The target is a small peptidoglycan-associated lipoprotein from Salipaludibacillus, or possibly one domain of it. Its binding site is a helix face and the neighbouring strands, a largely nonpolar surface bordered by acidic residues. Every structure and binding effect described here is a computational prediction, and none was measured.

Target sequence: MLGKLNRWVMVMSLISFFCILSSCSNTKNISDNYPFLNDTEDNAPVTLLFSNESDLAEEHIYYDALIDVQQSYPDKLSNVIVISQEEDELIDYYNIDTYPTLLILDDLHIKLRIEGPQGLANIYEEVEFILLNSLEKAS

Starting 84-residue minibinder: NNYKEEIERLISKIPDDVKDEIAELVEKILDKIEEAEDDDDDDDDDDFDAEDALIKLIHILKILIISKPKNADYAISKIKKLLQ

In silico complex, binder last:
Amino acid sequence: MLGKLNRWVMVMSLISFFCILSSCSNTKNISDNYPFLNDTEDNAPVTLLFSNESDLAEEHIYYDALIDVQQSYPDKLSNVIVISQEEDELIDYYNIDTYPTLLILDDLHIKLRIEGPQGLANIYEEVEFILLNSLEKAS
Amino acid sequence: NNYKEEIERLISKIPDDVKDEIAELVEKILDKIEEAEDDDDDDDDDDFDAEDALIKLIHILKILIISKPKNADYAISKIKKLLQ
């Protein structure tokens, strides 16, 4: 009687141990499907602009602000990608529910999130602040 | 019209390696817009909305400028769709 019960307990313990290992082995990194998330050309952060083309006037304000920042700081904002609404996995990963949305990332982490209708000066100033202060890791 | 002035301004900001191809496609769109404006309305082949095409063209040019030549193929493809 004890031998049967102890064997069953040991078998259940081994099964639990294997289940833990299986859980770890299937984790998929978001950058596997979006390798540009790992691209740090010129040490510039990855910048994502999520677009659904539902209000082009609001999107143009974001584009104009980014163009102005690029003219002032050409090497700091050199890695901008516009993301279409078809990119469901990326949209879900960053919880995008408002368009346009601008993200500035550091190693996949959100350093800046700007959502929806905004003034050009506000977008410019928030982006400028992050580029000059939050991502300065010299020395 | 502000649209034509804006388009010329944006083209001046496009990277040199794709500027000639983009400018040629833009000229084709502008020519198609002029043809649509010159029709005398005896043909209801008006599936081409000139103002909408200009707005979308400006949109695509701005995307190209902020994304640099890394997305030039994307911009060229989108502009070609406006010609269809």

The binder's third helix initially lies against target Leu56, His60, Tyr63, Leu66 and Ile67 and reaches strand residues Val80 and Val82. Each design alters the template, meaning the best binder so far, and is compared with it. Residues belong to the binder unless assigned to the target.

## Design 1

Ile55Tyr, His59Leu and Lys62Tyr alter the third helix. Ile55 grazes target Leu56 and His60, His59 rests on both and on target Tyr63, and Lys62 forms a salt bridge with target Asp64. Predicted binding is reduced. Tyr55 meets target Leu56, Leu59 leaves target His60, and Tyr62 offers target Asp64 only a hydrogen bond. The lost charge pair may contribute.

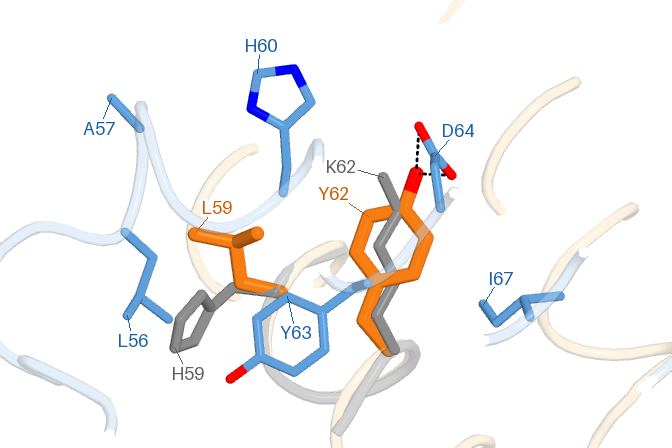
Lys62Tyr and His59Leu near target His60, Tyr63 and Asp64, with old side chains gray, new ones orange and target residues blue. The close-ups each come from a single predicted structure, whose polar contacts are dashed; a bond that most other predictions lack is treated as absent in the text.

## Design 2

Ile66Met replaces a side chain nestled among target Tyr63, Leu66, Ile67 and Val80, whose backbone hydrogen-bonds to target Gln70. Predicted binding is sharply reduced. Methionine keeps these partners and adds a backbone hydrogen bond to target Val80, so contacts do not explain the loss. A long, flexible chain may fit less well than compact isoleucine.

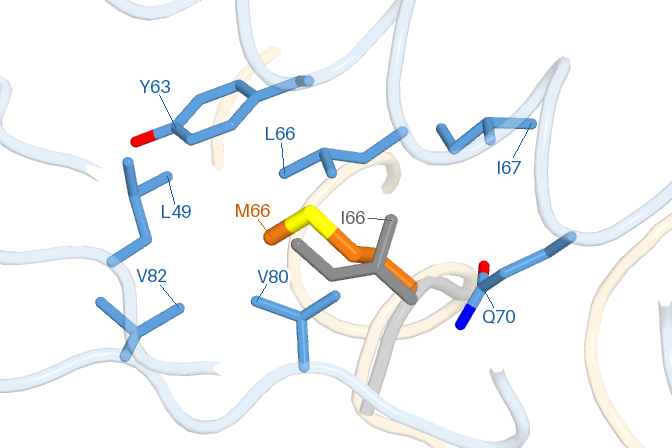
Ile66Met among target Tyr63, Leu66, Ile67 and Val80.

## Design 3

Ile63Val, Ile66Leu and Lys68Ile come together. Ile63 touches target Tyr63 and Val82, Ile66 fills its nonpolar pocket, and loop residue Lys68 brushes target Gln70 and Ser78. The result is a large reduction in predicted binding. Val63 and Leu66 retain their neighbours, while Ile68 has no lasting contact. Subtly poorer packing is possible, but no single change can be blamed.

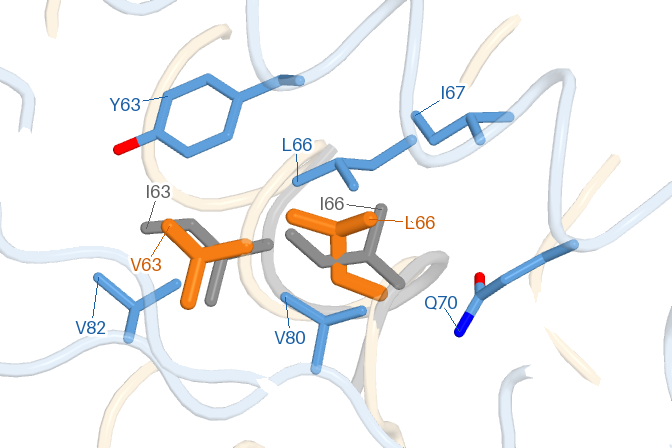
Ile66Leu and Ile63Val beside target Tyr63, Ile67 and Val82.

## Design 4

Ile66Ser puts a small polar group where isoleucine meets target Leu66, Ile67 and Val80. Predicted binding is greatly reduced, and no reliable bound arrangement emerges. Serine probably leaves these hydrophobic side chains poorly covered.

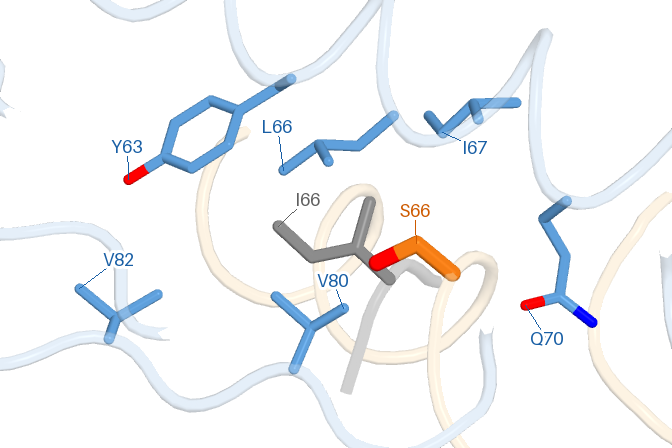
Ile66Ser with target Leu66, Ile67 and Val80.

## Design 5

Lys62Arg keeps the positive charge of a residue that lies along target His60, Tyr63 and Ile67 and pairs with target Asp64. Predicted binding is reduced. Arg62 holds target His60 and Tyr63 but loses the other two, although Arg9 now pairs with the aspartate. Lysine seems better shaped to supply packing and charge together.

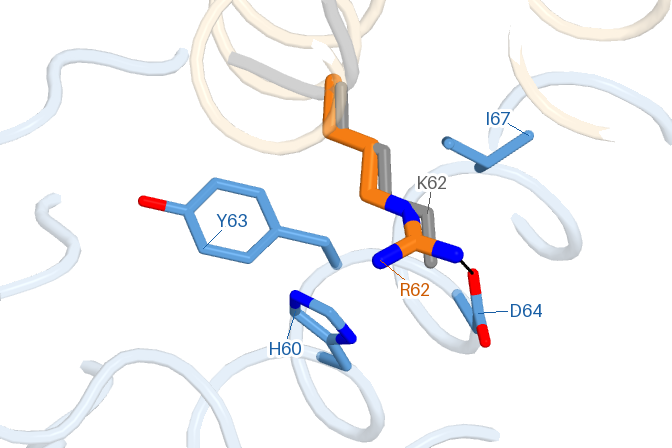
Lys62Arg near target His60, Tyr63, Asp64 and Ile67.

## Design 6

Ile66Val, Lys68Arg and Lys70Arg alter the pocket residue, the loop lysine skimming target Gln70, and a fourth-helix lysine paired with target Glu41. Predicted binding is essentially unchanged, and the template stays. Val66 loses target Ile67, Arg68 makes no stable contact, and Arg70 engages target Asp39, Asn79 and Ile81. Valine, branched at the beta carbon like isoleucine, may be tolerated, or gains elsewhere may hide its cost.

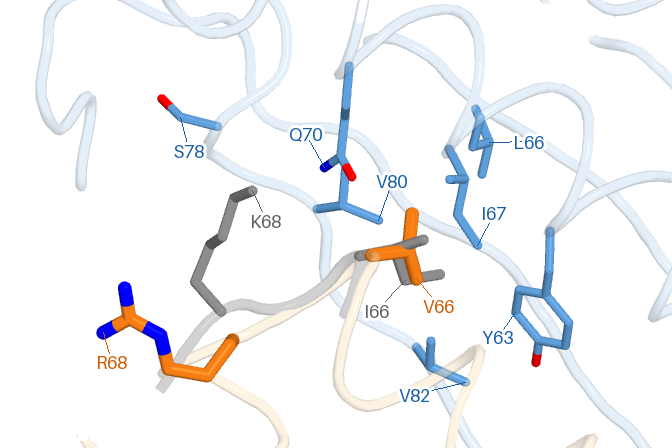
Ile66Val and Lys68Arg near target Leu66, Gln70, Ser78 and Val80.

## Design 7

Ile66Tyr introduces an aromatic ring where isoleucine sits between target Tyr63, Leu66, Ile67 and Val80. Predicted binding is severely reduced. The binder cannot be placed with confidence, plausibly because the ring is too large for the pocket.

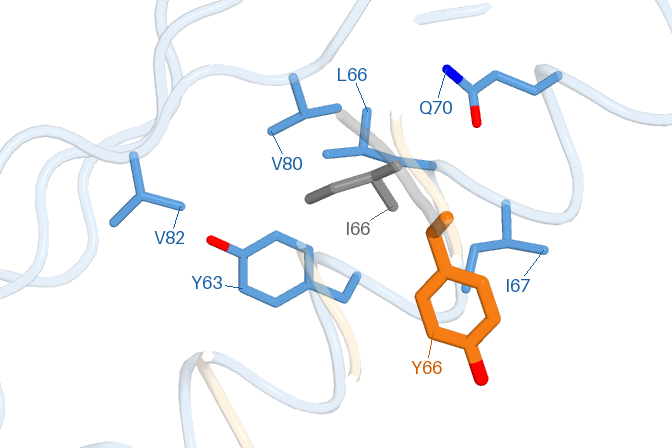
Ile66Tyr amid target Tyr63, Leu66, Ile67 and Val80.

## Design 8

His59Ser removes the ring lying against target Leu56, His60 and Tyr63. Predicted binding is greatly improved, and this design becomes the template. Ser59 hydrogen-bonds to the backbone of target Leu56 while still touching target Tyr63. Ile55 gains target Ala57 and Ile60 gains target Leu56, although Lys62 releases target His60. A small hydroxyl side chain probably lets the helices settle closer at this end.

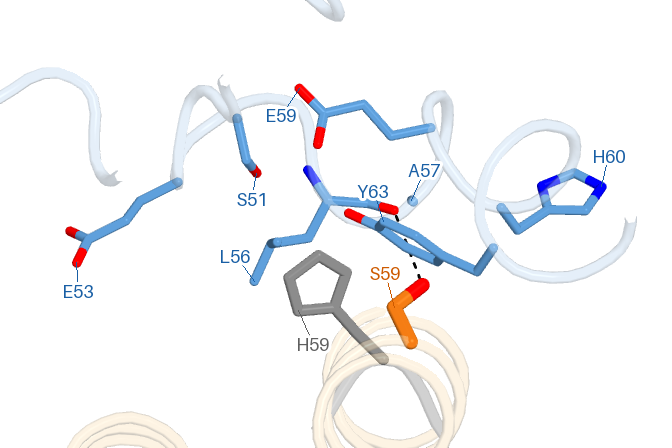
His59Ser beside target Leu56, Ala57, His60 and Tyr63.

## Design 9

Asp42Glu, Ser59Tyr and Ile66Leu affect a loop residue without steady contact, the serine bonded to target Leu56, and the pocket isoleucine. Predicted binding is reduced by a wide margin. Glu42 remains free and Leu66 occupies the pocket. Tyr59 bonds to target Ser51 instead of the backbone, and the recent contacts of Ile55 and Ile60 vanish. Renewed bulk at 59 is a likely cause, though leucine may share it.

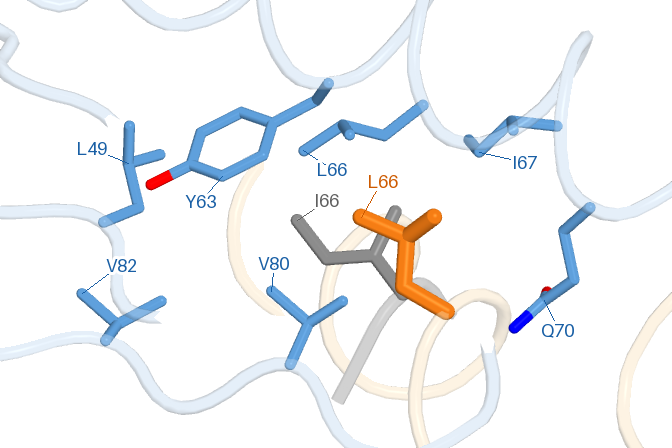
Ile66Leu among target Tyr63, Leu66, Ile67 and Val80.

## Design 10

Lys68His, Asn71Ser and Lys78Leu involve the loop and fourth helix. Lys68 has no regular partner, Asn71 bonds to the backbone of target Val82, and Lys78 pairs with target Glu53. Predicted binding is improved, and all three changes enter the template. His68 stays unengaged, Ser71 preserves the bond, and Leu78 lies against target Glu53 and Leu56. Tyr74 also reaches target Val82 and Ser84. Broader nonpolar packing may outweigh the lost salt bridge, but the changes are not isolated.

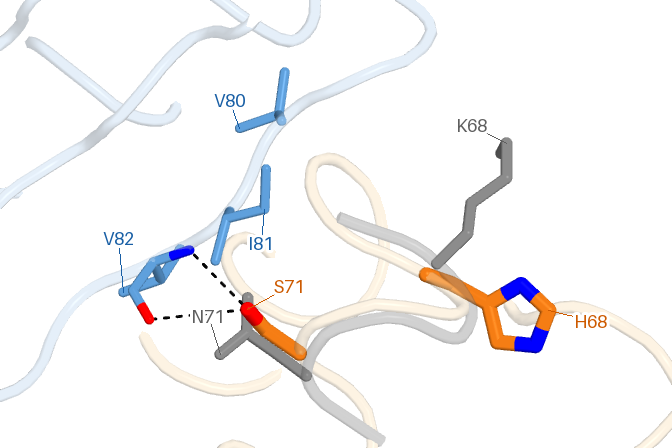
Asn71Ser and Lys68His near target Val80, Ile81 and Val82.

## Design 11

Ser77Arg adds a charge at a fourth-helix position with no consistent target contact. Predicted binding is about the same, and serine is retained. Arginine also finds no partner, which probably explains the indifference.

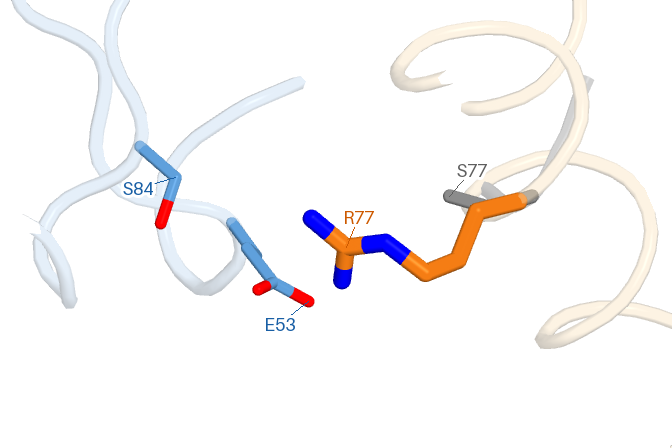
Ser77Arg with target Glu53 and Ser84.

## Design 12

Ile55Ala, Ser71Val and Leu78Glu replace residues touching, respectively, target Ala57, target Val82, and target Glu53 and Leu56. A large reduction in predicted binding follows. The binder shifts, Ala55 only grazes target His60, Val71 and Glu78 disengage, and Ser59 loses its hold. Valine lacks a hydrogen-bonding side chain and glutamate could repel target Glu53, so several causes are plausible.

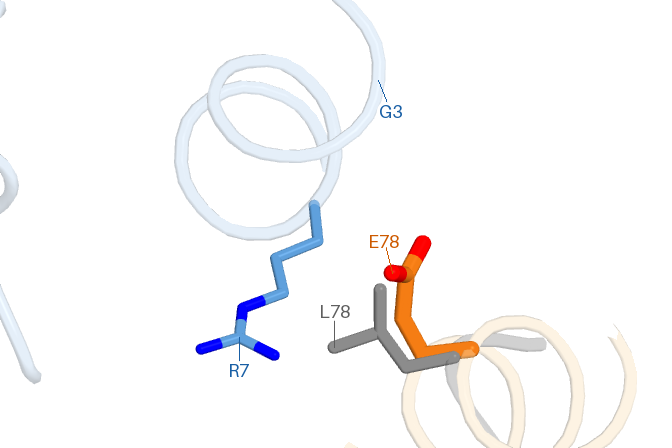
Leu78Glu with target Gly3 and Arg7, the old binder laid onto the new pose.

## Design 13

Lys70Arg exchanges a lysine that pairs with target Asp39, bonds to target Asn79 and touches target Ile81. Predicted binding is effectively unchanged, so lysine stays. Arginine keeps these partners and adds a salt bridge to target Glu41, suggesting that either positive residue suffices.

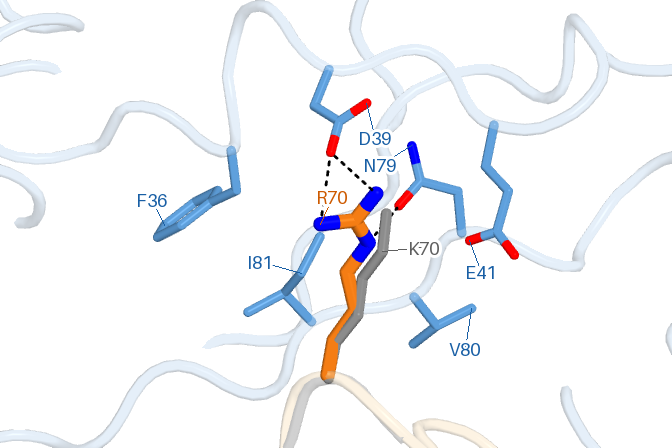
Lys70Arg near target Asp39, Glu41, Asn79 and Ile81.

## Design 14

Asp43Ile makes an acidic loop residue with no steady partner hydrophobic. Predicted binding is much as before, and the change is not kept. Ile43 likewise appears to lie outside the interface.

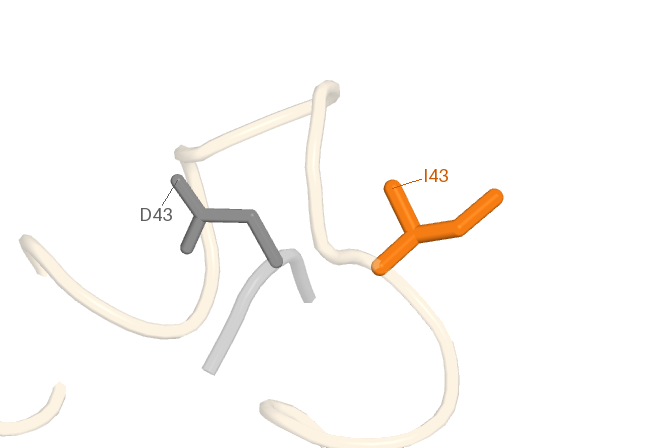
Asp43Ile, with the old binder laid onto the new pose and no target residue close enough to draw.

## Design 15

Lys62Arg, Ile66Phe and Ser71Tyr enlarge the residues that engage target Asp64, the pocket at target Leu66 and Ile67, and target Val82, respectively. Predicted binding is drastically reduced, with no dependable pose. Crowding is a reasonable inference, and arginine at 62 and a ring at 66 have each been unfavorable alone.

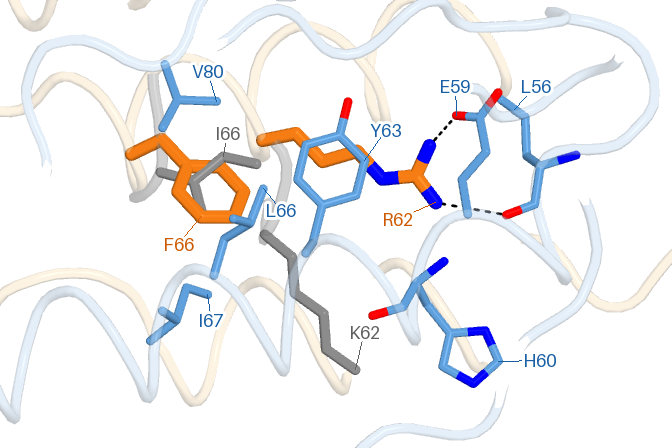
Ile66Phe and Lys62Arg near target His60, Tyr63, Leu66 and Ile67.

## Design 16

Ile66Pro alters the end of the third helix, where isoleucine touches target Leu66, Ile67 and Gln70. Predicted binding is reduced. Proline keeps the first two and the backbone bond to target Gln70, but Ser59 slips off target Leu56 and Tyr63. Its compact ring may partly fill the pocket while disturbing the helix's placement.

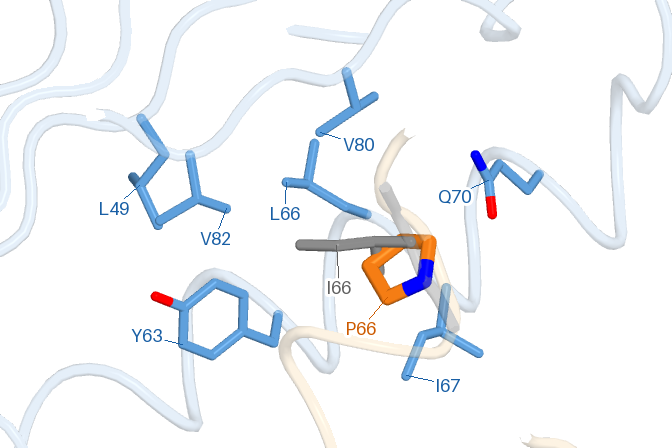
Ile66Pro beside target Leu66, Ile67 and Gln70.

## Design 17

Ile66Val, Lys70Phe and Leu78Arg replace the pocket residue, the partner of target Asp39, and the leucine on target Glu53 and Leu56. Predicted binding is strongly reduced. Val66 and Arg78 still pack, but Phe70 can form neither the salt bridge nor the hydrogen bond to target Asn79. Lys81 loses its pairing with target Glu53, and Ser59 its backbone bond. These polar losses probably matter, though each change's share is unknown.

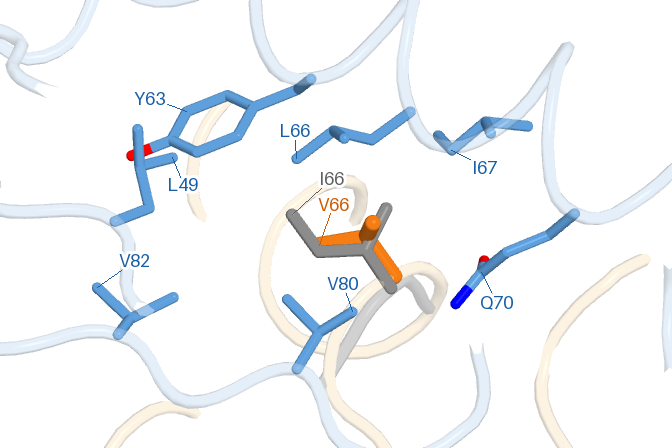
Ile66Val among target Leu66, Ile67, Gln70 and Val80.

## The resulting binder

Design 10 is the best overall, carrying His59Ser, Lys68His, Asn71Ser and Lys78Leu. Its modelled interface is confident, and its predicted binding is greatly improved over the start.

Final sequence: NNYKEEIERLISKIPDDVKDEIAELVEKILDKIEEAEDDDDDDDDDDFDAEDALIKLISILKILIISHPKSADYAISLIKKLLQ

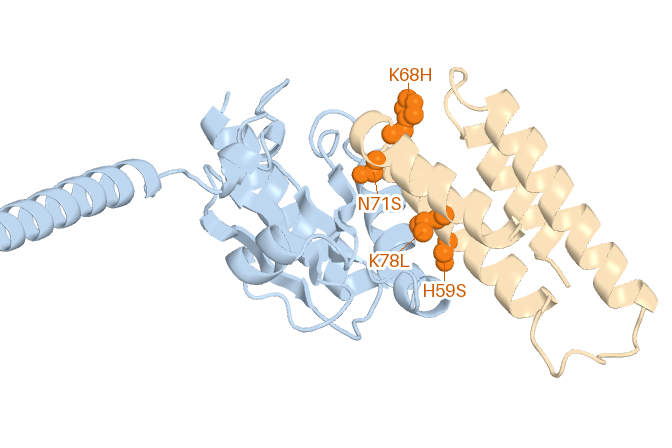
The final complex, with the target pale blue, the binder pale orange and side chains differing from the start as orange spheres.

## What the target wants

On the third helix, the predictions favor a small hydrogen-bonding serine at 59 against target Leu56, lysine at 62 spanning target Ile67 and Asp64, and compact, branched isoleucine at 66. Isoleucines at 55, 60 and 63 supply the surrounding nonpolar contact. On the fourth helix, they favor lysine or arginine at 70 near target Asp39 and, on evidence from combined changes, a small polar residue at 71 for the backbone of target Val82 and leucine at 78. Tyr74 and Lys81 complete this edge, while positions 43 and 77 seem to matter little.

The predictions disfavor bulk at 59, arginine at 62, and methionine, serine, proline or aromatic rings at 66. Less certainly, they argue against leucine at 66, losing the charge at 70 and placing a charge at 78.